The binder covered a helix and the adjoining strands and loops of the halobacterial output domain-containing protein from Halobaculum, a surface that mixed acidic side chains, nonpolar patches and exposed backbone.

Target sequence: MSEAVWCGDTEPCVEIVSAVSEATGLPSTRLPPLQRSVDVDALEALVSGDASSSLRIEFEYAGVVVSVGRDGVIALDSVDE

Starting binder, a nanobody: QVQLQESGGGLVQPGGSLRLSCAASGFTSSILTYGWFRQAPGKEREFVAASTASGGRTNYADSVKGRFTISTDNAKNTVYLQMNSLNSGDTAVYYCAAARNYLYKPYLERLYDYWGQGTQVTVSS

Here is the predicted structure of the unmutated complex.
Amino acid sequence: MSEAVWCGDTEPCVEIVSAVSEATGLPSTRLPPLQRSVDVDALEALVSGDASSSLRIEFEYAGVVVSVGRDGVIALDSVDE
Amino acid sequence: QVQLQESGGGLVQPGGSLRLSCAASGFTSSILTYGWFRQAPGKEREFVAASTASGGRTNYADSVKGRFTISTDNAKNTVYLQMNSLNSGDTAVYYCAAARNYLYKPYLERLYDYWGQGTQVTVSS
């Protein structure tokens, strides 16, 4: 029923987990909690606001390099490939 | 590059249904997000729905929730929009869009890299 992912119910948190799930082929229930890789509240606070900012936050999650910007974009890069 | 071609538009009576298709060609392996937008005469283009290419995450504008369903067939590089219970407010040119990134703000047009020509949907009695 609901996915047991340890992150808030905010746009960036939910979308990051979903994007990584698709990139890795693992269901979100098999991914580690996002909060073990990044402070979810801090991430939300930093990406809130004007989409014109060049701020991007990069961290590793579930073997994937995740980059999140205020512009609304989630970019993924493979650690292995 | 990527080219997008919509099809399936047409004339339909109120309460009717249509299924729009958008076929992607070119370097389609780069597409991570599909979106549908629409523009009624004299109005700004507005977000309708978005889906990741795999179909794992979808988003809808409030005005279409429960009536429209976005879906994907990744093997065919095609995104669909099933439109049910159509009313006159749905009359518009519908545009397919695609992005090379995942989006947590999929309603923002500027995040989409590729756009189709549009297909006309007209709901009239």

Residues were numbered sequentially along each chain, not by an antibody scheme. All structures and outcomes were computed rather than measured. Each variant was built on, and compared with, the best design so far, called the reference.

Modeling suggested that, with glutamate in place of Tyr104 in CDR3, the binder lost much of its affinity. The tyrosine had lain against target residues including Glu11, Pro12, Glu15, Val68 and Ile74, and hydrogen-bonded to the backbone of Gly69 and Gly72. The variant could not be placed reliably, plausibly because a carboxylate suited neither the nonpolar site nor its acidic rim.

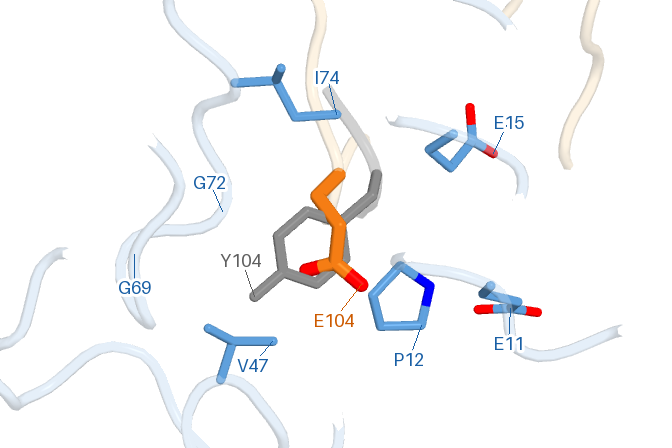
Glutamate (orange) in place of Tyr104 (gray), with target residues including Pro12, Glu15 and Ile74 (blue). Only one of the repeated predictions is pictured each time, with dashes for its possible hydrogen bonds; the text counts only contacts that most of the models share.

When it came to valine in place of Asn101, proline in place of Tyr107 and arginine in place of Leu108, predicted binding got far worse. Asn101 had rested on target Val73, while the other two only grazed the target. Proline may have distorted CDR3, but no dependable complex emerged to show the cause.

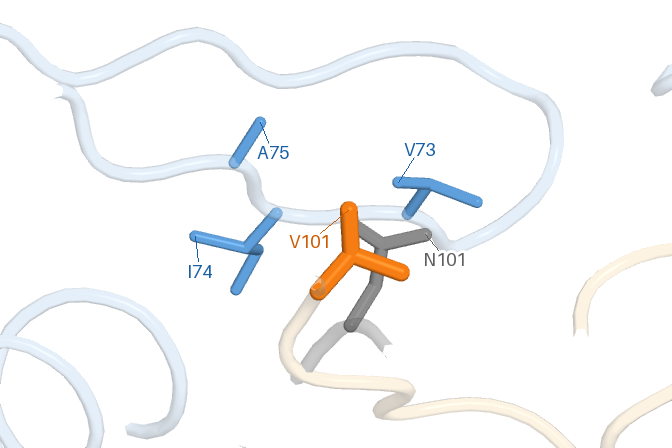
Valine in place of Asn101, with target Val73, Ile74 and Ala75.

In silico, histidine in place of Asn59, lysine in place of Leu103 and leucine in place of Tyr104 lowered affinity sharply. Asn59 had been peripheral, whereas Leu103 and Tyr104 had both covered target Val73. The binding mode became uncertain, perhaps from adding a charge and removing a ring at this nonpolar patch.

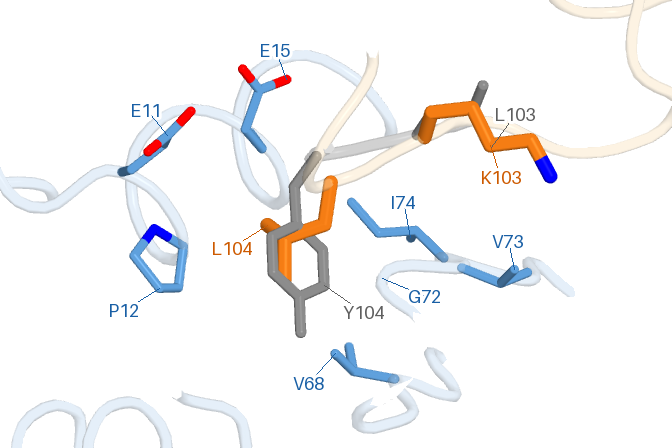
Leucine in place of Tyr104 and lysine in place of Leu103, with target Pro12, Val73 and Ile74.

Modeling suggested that, with lysine in place of Arg57, asparagine in place of Tyr104 and alanine in place of Leu108, affinity fell steeply. No convincing arrangement was found. Loss of the extensively packed tyrosine seemed the likeliest cause, although Arg57, which had paired with target Glu15, changed too.

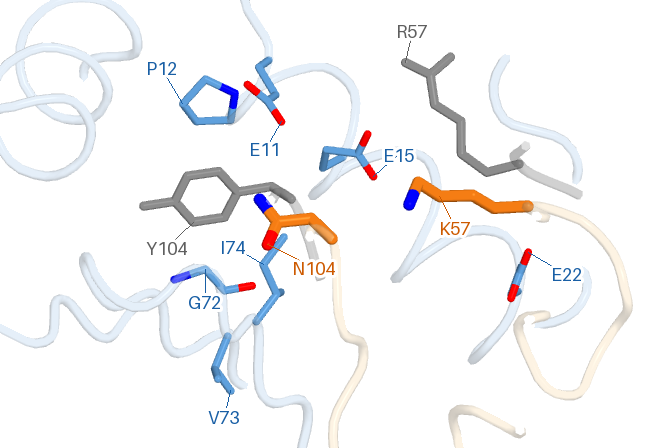
Asparagine in place of Tyr104 and lysine in place of Arg57, with target Pro12, Glu15 and Ile74.

For leucine in place of Arg57, in CDR2, predicted binding got worse. Leucine still touched target Glu15 and Ser18 and also reached Val14, but this packing apparently did not repay the lost salt bridge to Glu15.

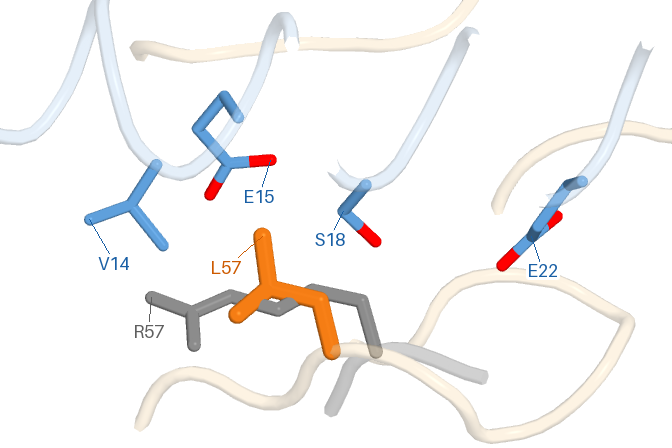
Leucine in place of Arg57, with target Val14, Glu15 and Ser18.

In silico, isoleucine in place of Tyr102 lowered affinity. The ring had spanned target Ala19, Glu22 and Leu76; isoleucine kept Ala19 and the backbone bond to Ile74 but missed Glu22 and Leu76. Binder Thr52 and Gly56 also released Glu22, suggesting that the ring helped seat CDR2 against the helix.

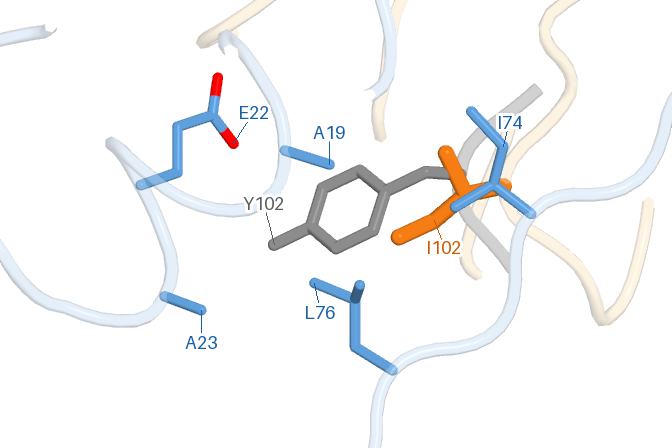
Isoleucine in place of Tyr102, with target Ala19, Glu22 and Leu76.

Modeling suggested that, with lysine in place of Arg57 alone, the binder retained its affinity. Lysine reproduced the salt bridge to target Glu15 and the contact with Ser18. Set beside the leucine result, this pointed to positive charge as the useful property. The starting design remained the reference.

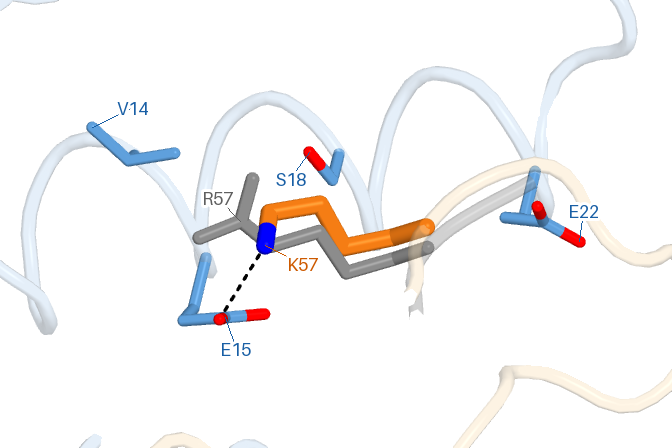
Lysine in place of Arg57, with target Glu15 and Ser18.

As for tyrosine in place of Pro106, predicted binding got better. Proline had made no lasting contact, whereas tyrosine lay against target Glu15, and binder Tyr104 gained a hydrogen bond to the backbone of target Val47. Both the added surface and a less constrained loop may have helped. This variant became the reference.

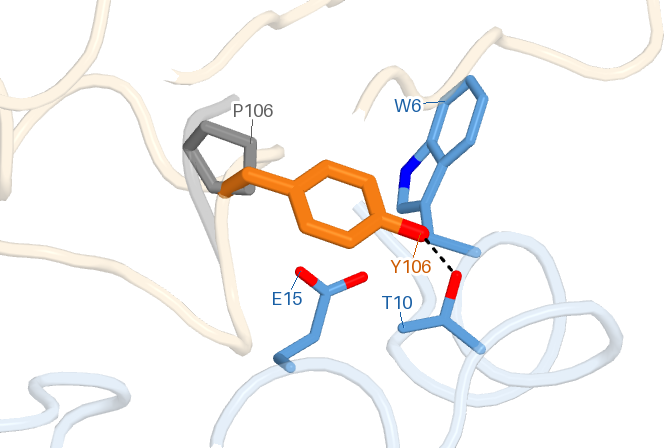
Tyrosine in place of Pro106, with target Trp6, Thr10 and Glu15.

In silico, asparagine in place of Leu103 greatly lowered affinity. Similar in size but polar, asparagine only brushed target Val73, which leucine had covered. Binder Tyr104 also left Val73, and Lys105 lost a backbone bond to target Gly72, so leucine probably held this stretch of CDR3 against the strand.

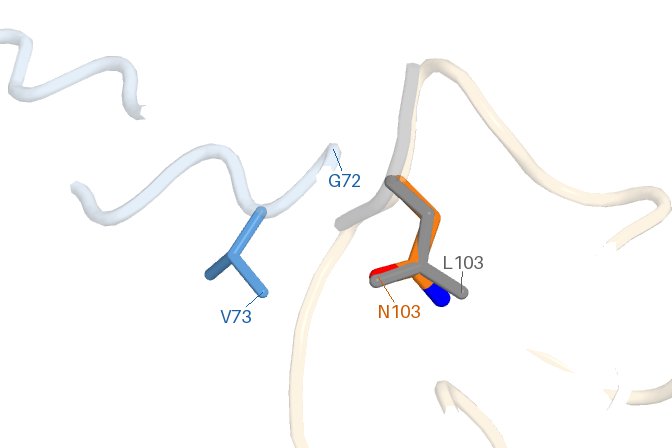
Asparagine in place of Leu103, with target Gly72 and Val73.

Modeling suggested that, with phenylalanine in place of Tyr104, asparagine in place of Tyr107 and valine in place of Leu108, affinity was about unchanged. Phenylalanine kept most of the packing without the hydrogen bonds to target Val47 and Gly69, implying that the ring mattered more than its hydroxyl. The other two new residues made no persistent contact, and binder Tyr106 reached target Glu11. The reference was kept.

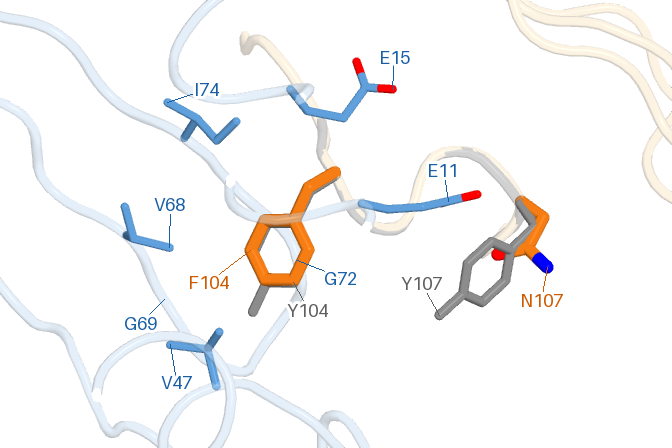
Phenylalanine in place of Tyr104 and asparagine in place of Tyr107, with target Glu11, Val47 and Gly69.

When it came to arginine in place of Gly56, tryptophan in place of Tyr104 and arginine in place of Leu108, predicted binding improved. Arg56 formed a salt bridge with target Glu22, where glycine had offered a backbone hydrogen bond. Tryptophan filled the tyrosine's site and still bonded to target Gly69, while Arg108 reached the backbone of target Asp71. No substitution could be credited alone, and all three were carried forward.

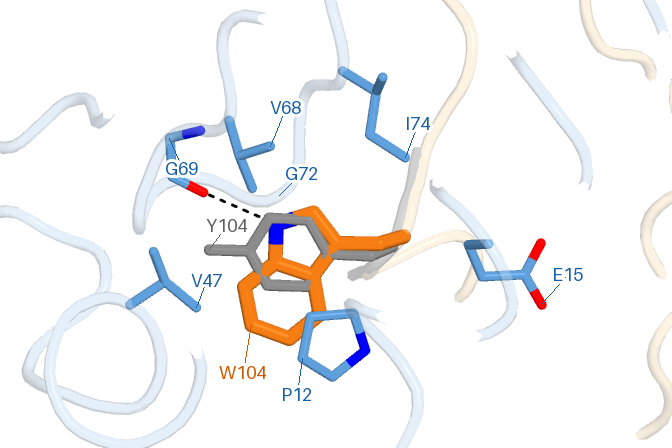
Tryptophan in place of Tyr104, with target Pro12, Val47, Gly69 and Ile74.

In silico, isoleucine in place of Leu103 reduced affinity. Packing against target Val73 disappeared, and binder Tyr106 lost its contact with target Glu15. Since both isomers are nonpolar, branching closer to the backbone probably spoiled the fit.

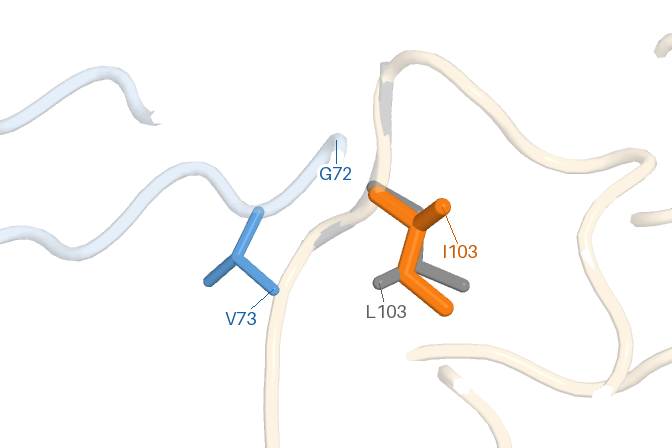
Isoleucine in place of Leu103, with target Gly72 and Val73.

Modeling suggested that, with threonine in place of Arg57, lysine in place of Asn101 and leucine in place of Trp104, the binder lost a great deal of affinity. Threonine bonded to target Ser18 but gave up the Glu15 salt bridge, lysine stayed on target Val73, and leucine no longer engaged target Val68 or Gly69. Binder Leu103 and Arg108 also lost contacts. The missing charge and ring could both have contributed.

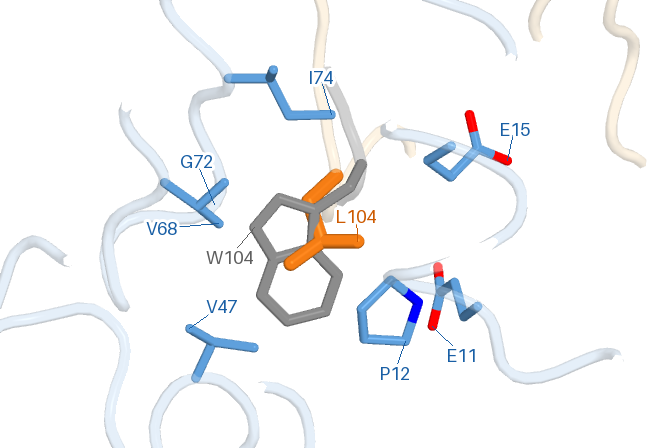
Leucine in place of Trp104, with target Pro12, Val47, Val68 and Ile74.

For tryptophan in place of Arg56 and tyrosine in place of both Arg108 and Leu111, predicted binding got much worse. Tryptophan bonded to target Ser21 but forfeited the Glu22 salt bridge. Tyr108 lost the bond to target Asp71, and Tyr111 kept Asp71 but left Gly72 and Val73. Aromatic bulk seemed a poor exchange for the combined charge and fit.

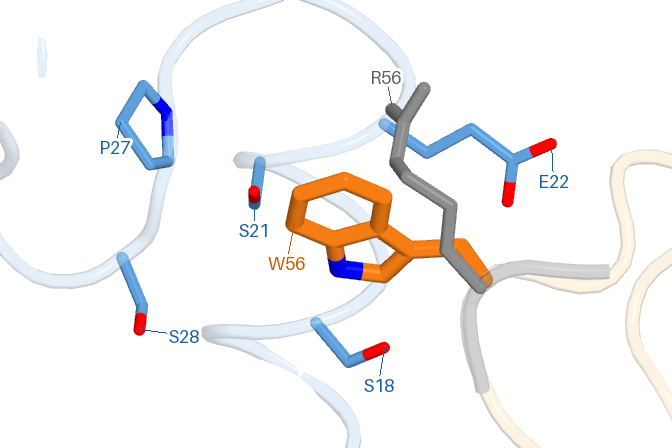
Tryptophan in place of Arg56, with target Ser18, Ser21 and Glu22.

In silico, glycine in place of Lys105 did not appreciably alter affinity. The backbone bond to target Gly72, which needed no side chain, survived. Lysine's bond to the backbone of target Arg70 was lost, but binder Arg108 formed one there, possibly compensating. The reference kept its lysine.

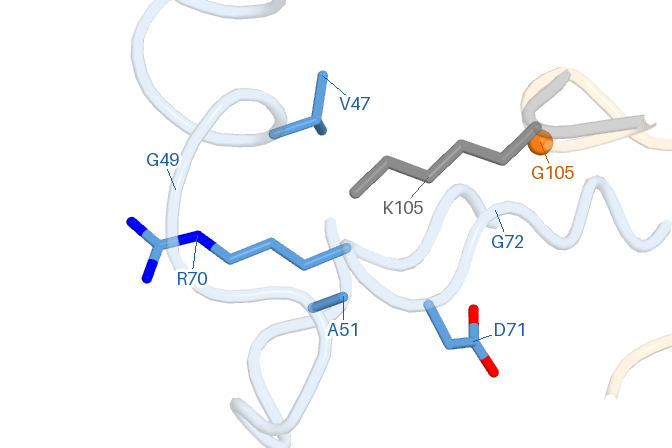
Glycine in place of Lys105, with target Arg70, Asp71 and Gly72.

Modeling suggested that, with arginine in place of Lys105, the binder gained affinity. Arginine preserved the bonds to target Arg70 and Gly72, added others to the backbone of Ser48 and Gly49, and lay against Ala51. Its broad guanidinium group, rich in hydrogen-bond donors, appeared well suited to bridging the two target loops. This variant became the reference.

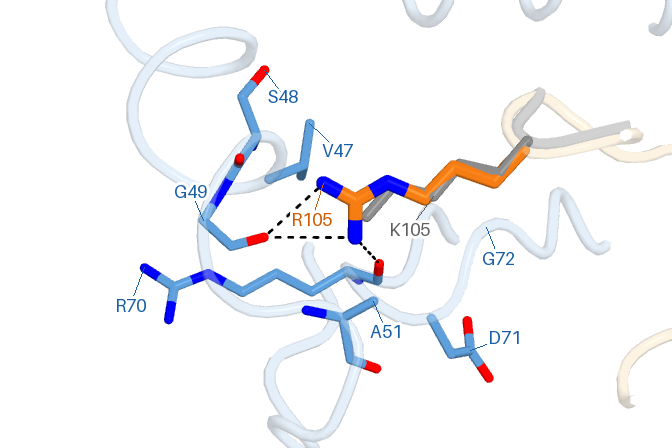
Arginine in place of Lys105, with target Ser48, Gly49, Ala51 and Arg70.

As for phenylalanine in place of Trp104, lysine in place of Arg105 and leucine in place of Arg108, predicted binding got worse. Phenylalanine packed extensively but lacked the hydrogen bond to target Gly69, lysine missed target Ser48 and Ala51, and leucine scarcely met target Asp71. Undoing the preceding gain at position 105 may have explained some or all of the decline.

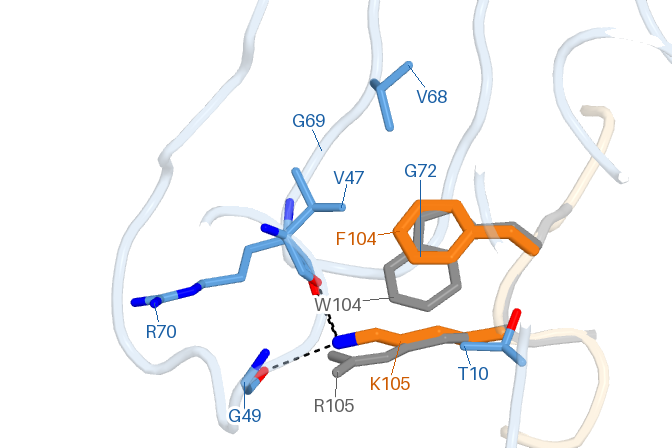
Phenylalanine in place of Trp104 and lysine in place of Arg105, with target Val47, Gly49, Gly69 and Arg70.

The best design carried the new residues Arg56, Trp104, Arg105, Tyr106 and Arg108, and was predicted, with a confidently modeled interface, to bind far better than the starting nanobody.

Final sequence: QVQLQESGGGLVQPGGSLRLSCAASGFTSSILTYGWFRQAPGKEREFVAASTASGRRTNYADSVKGRFTISTDNAKNTVYLQMNSLNSGDTAVYYCAAARNYLWRYYRERLYDYWGQGTQVTVSS

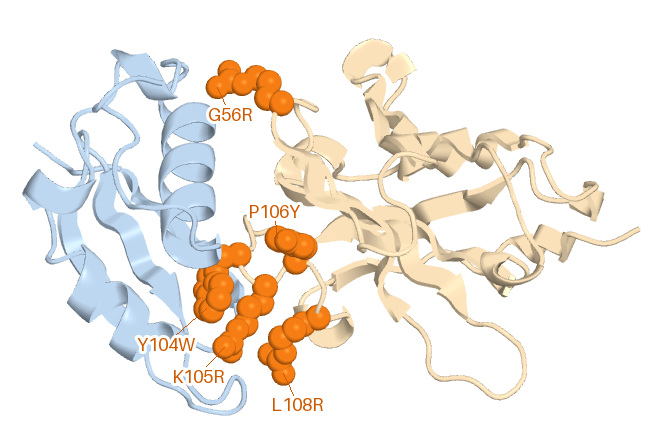
The final complex, with the target in pale blue, the binder in pale orange and the side chains that differ from the start as orange spheres.

Overall, the predictions favored a CDR3 that paired its backbone with target Gly72 and Ile74 and presented tyrosine at 102, leucine at 103 and an aromatic ring at 104, tryptophan in the best design. Around this core, they favored arginine at 105 to reach the target's loop backbone and tyrosine at 106 against the helix. In CDR2, either arginine or lysine at 57 matched target Glu15. Arginines at 56 and 108 and leucine at 111 also made contacts, but were tested only in combinations. The changes to avoid were removing the ring at 102 or 104, neutralizing 57, and altering the polarity or even the branching of Leu103.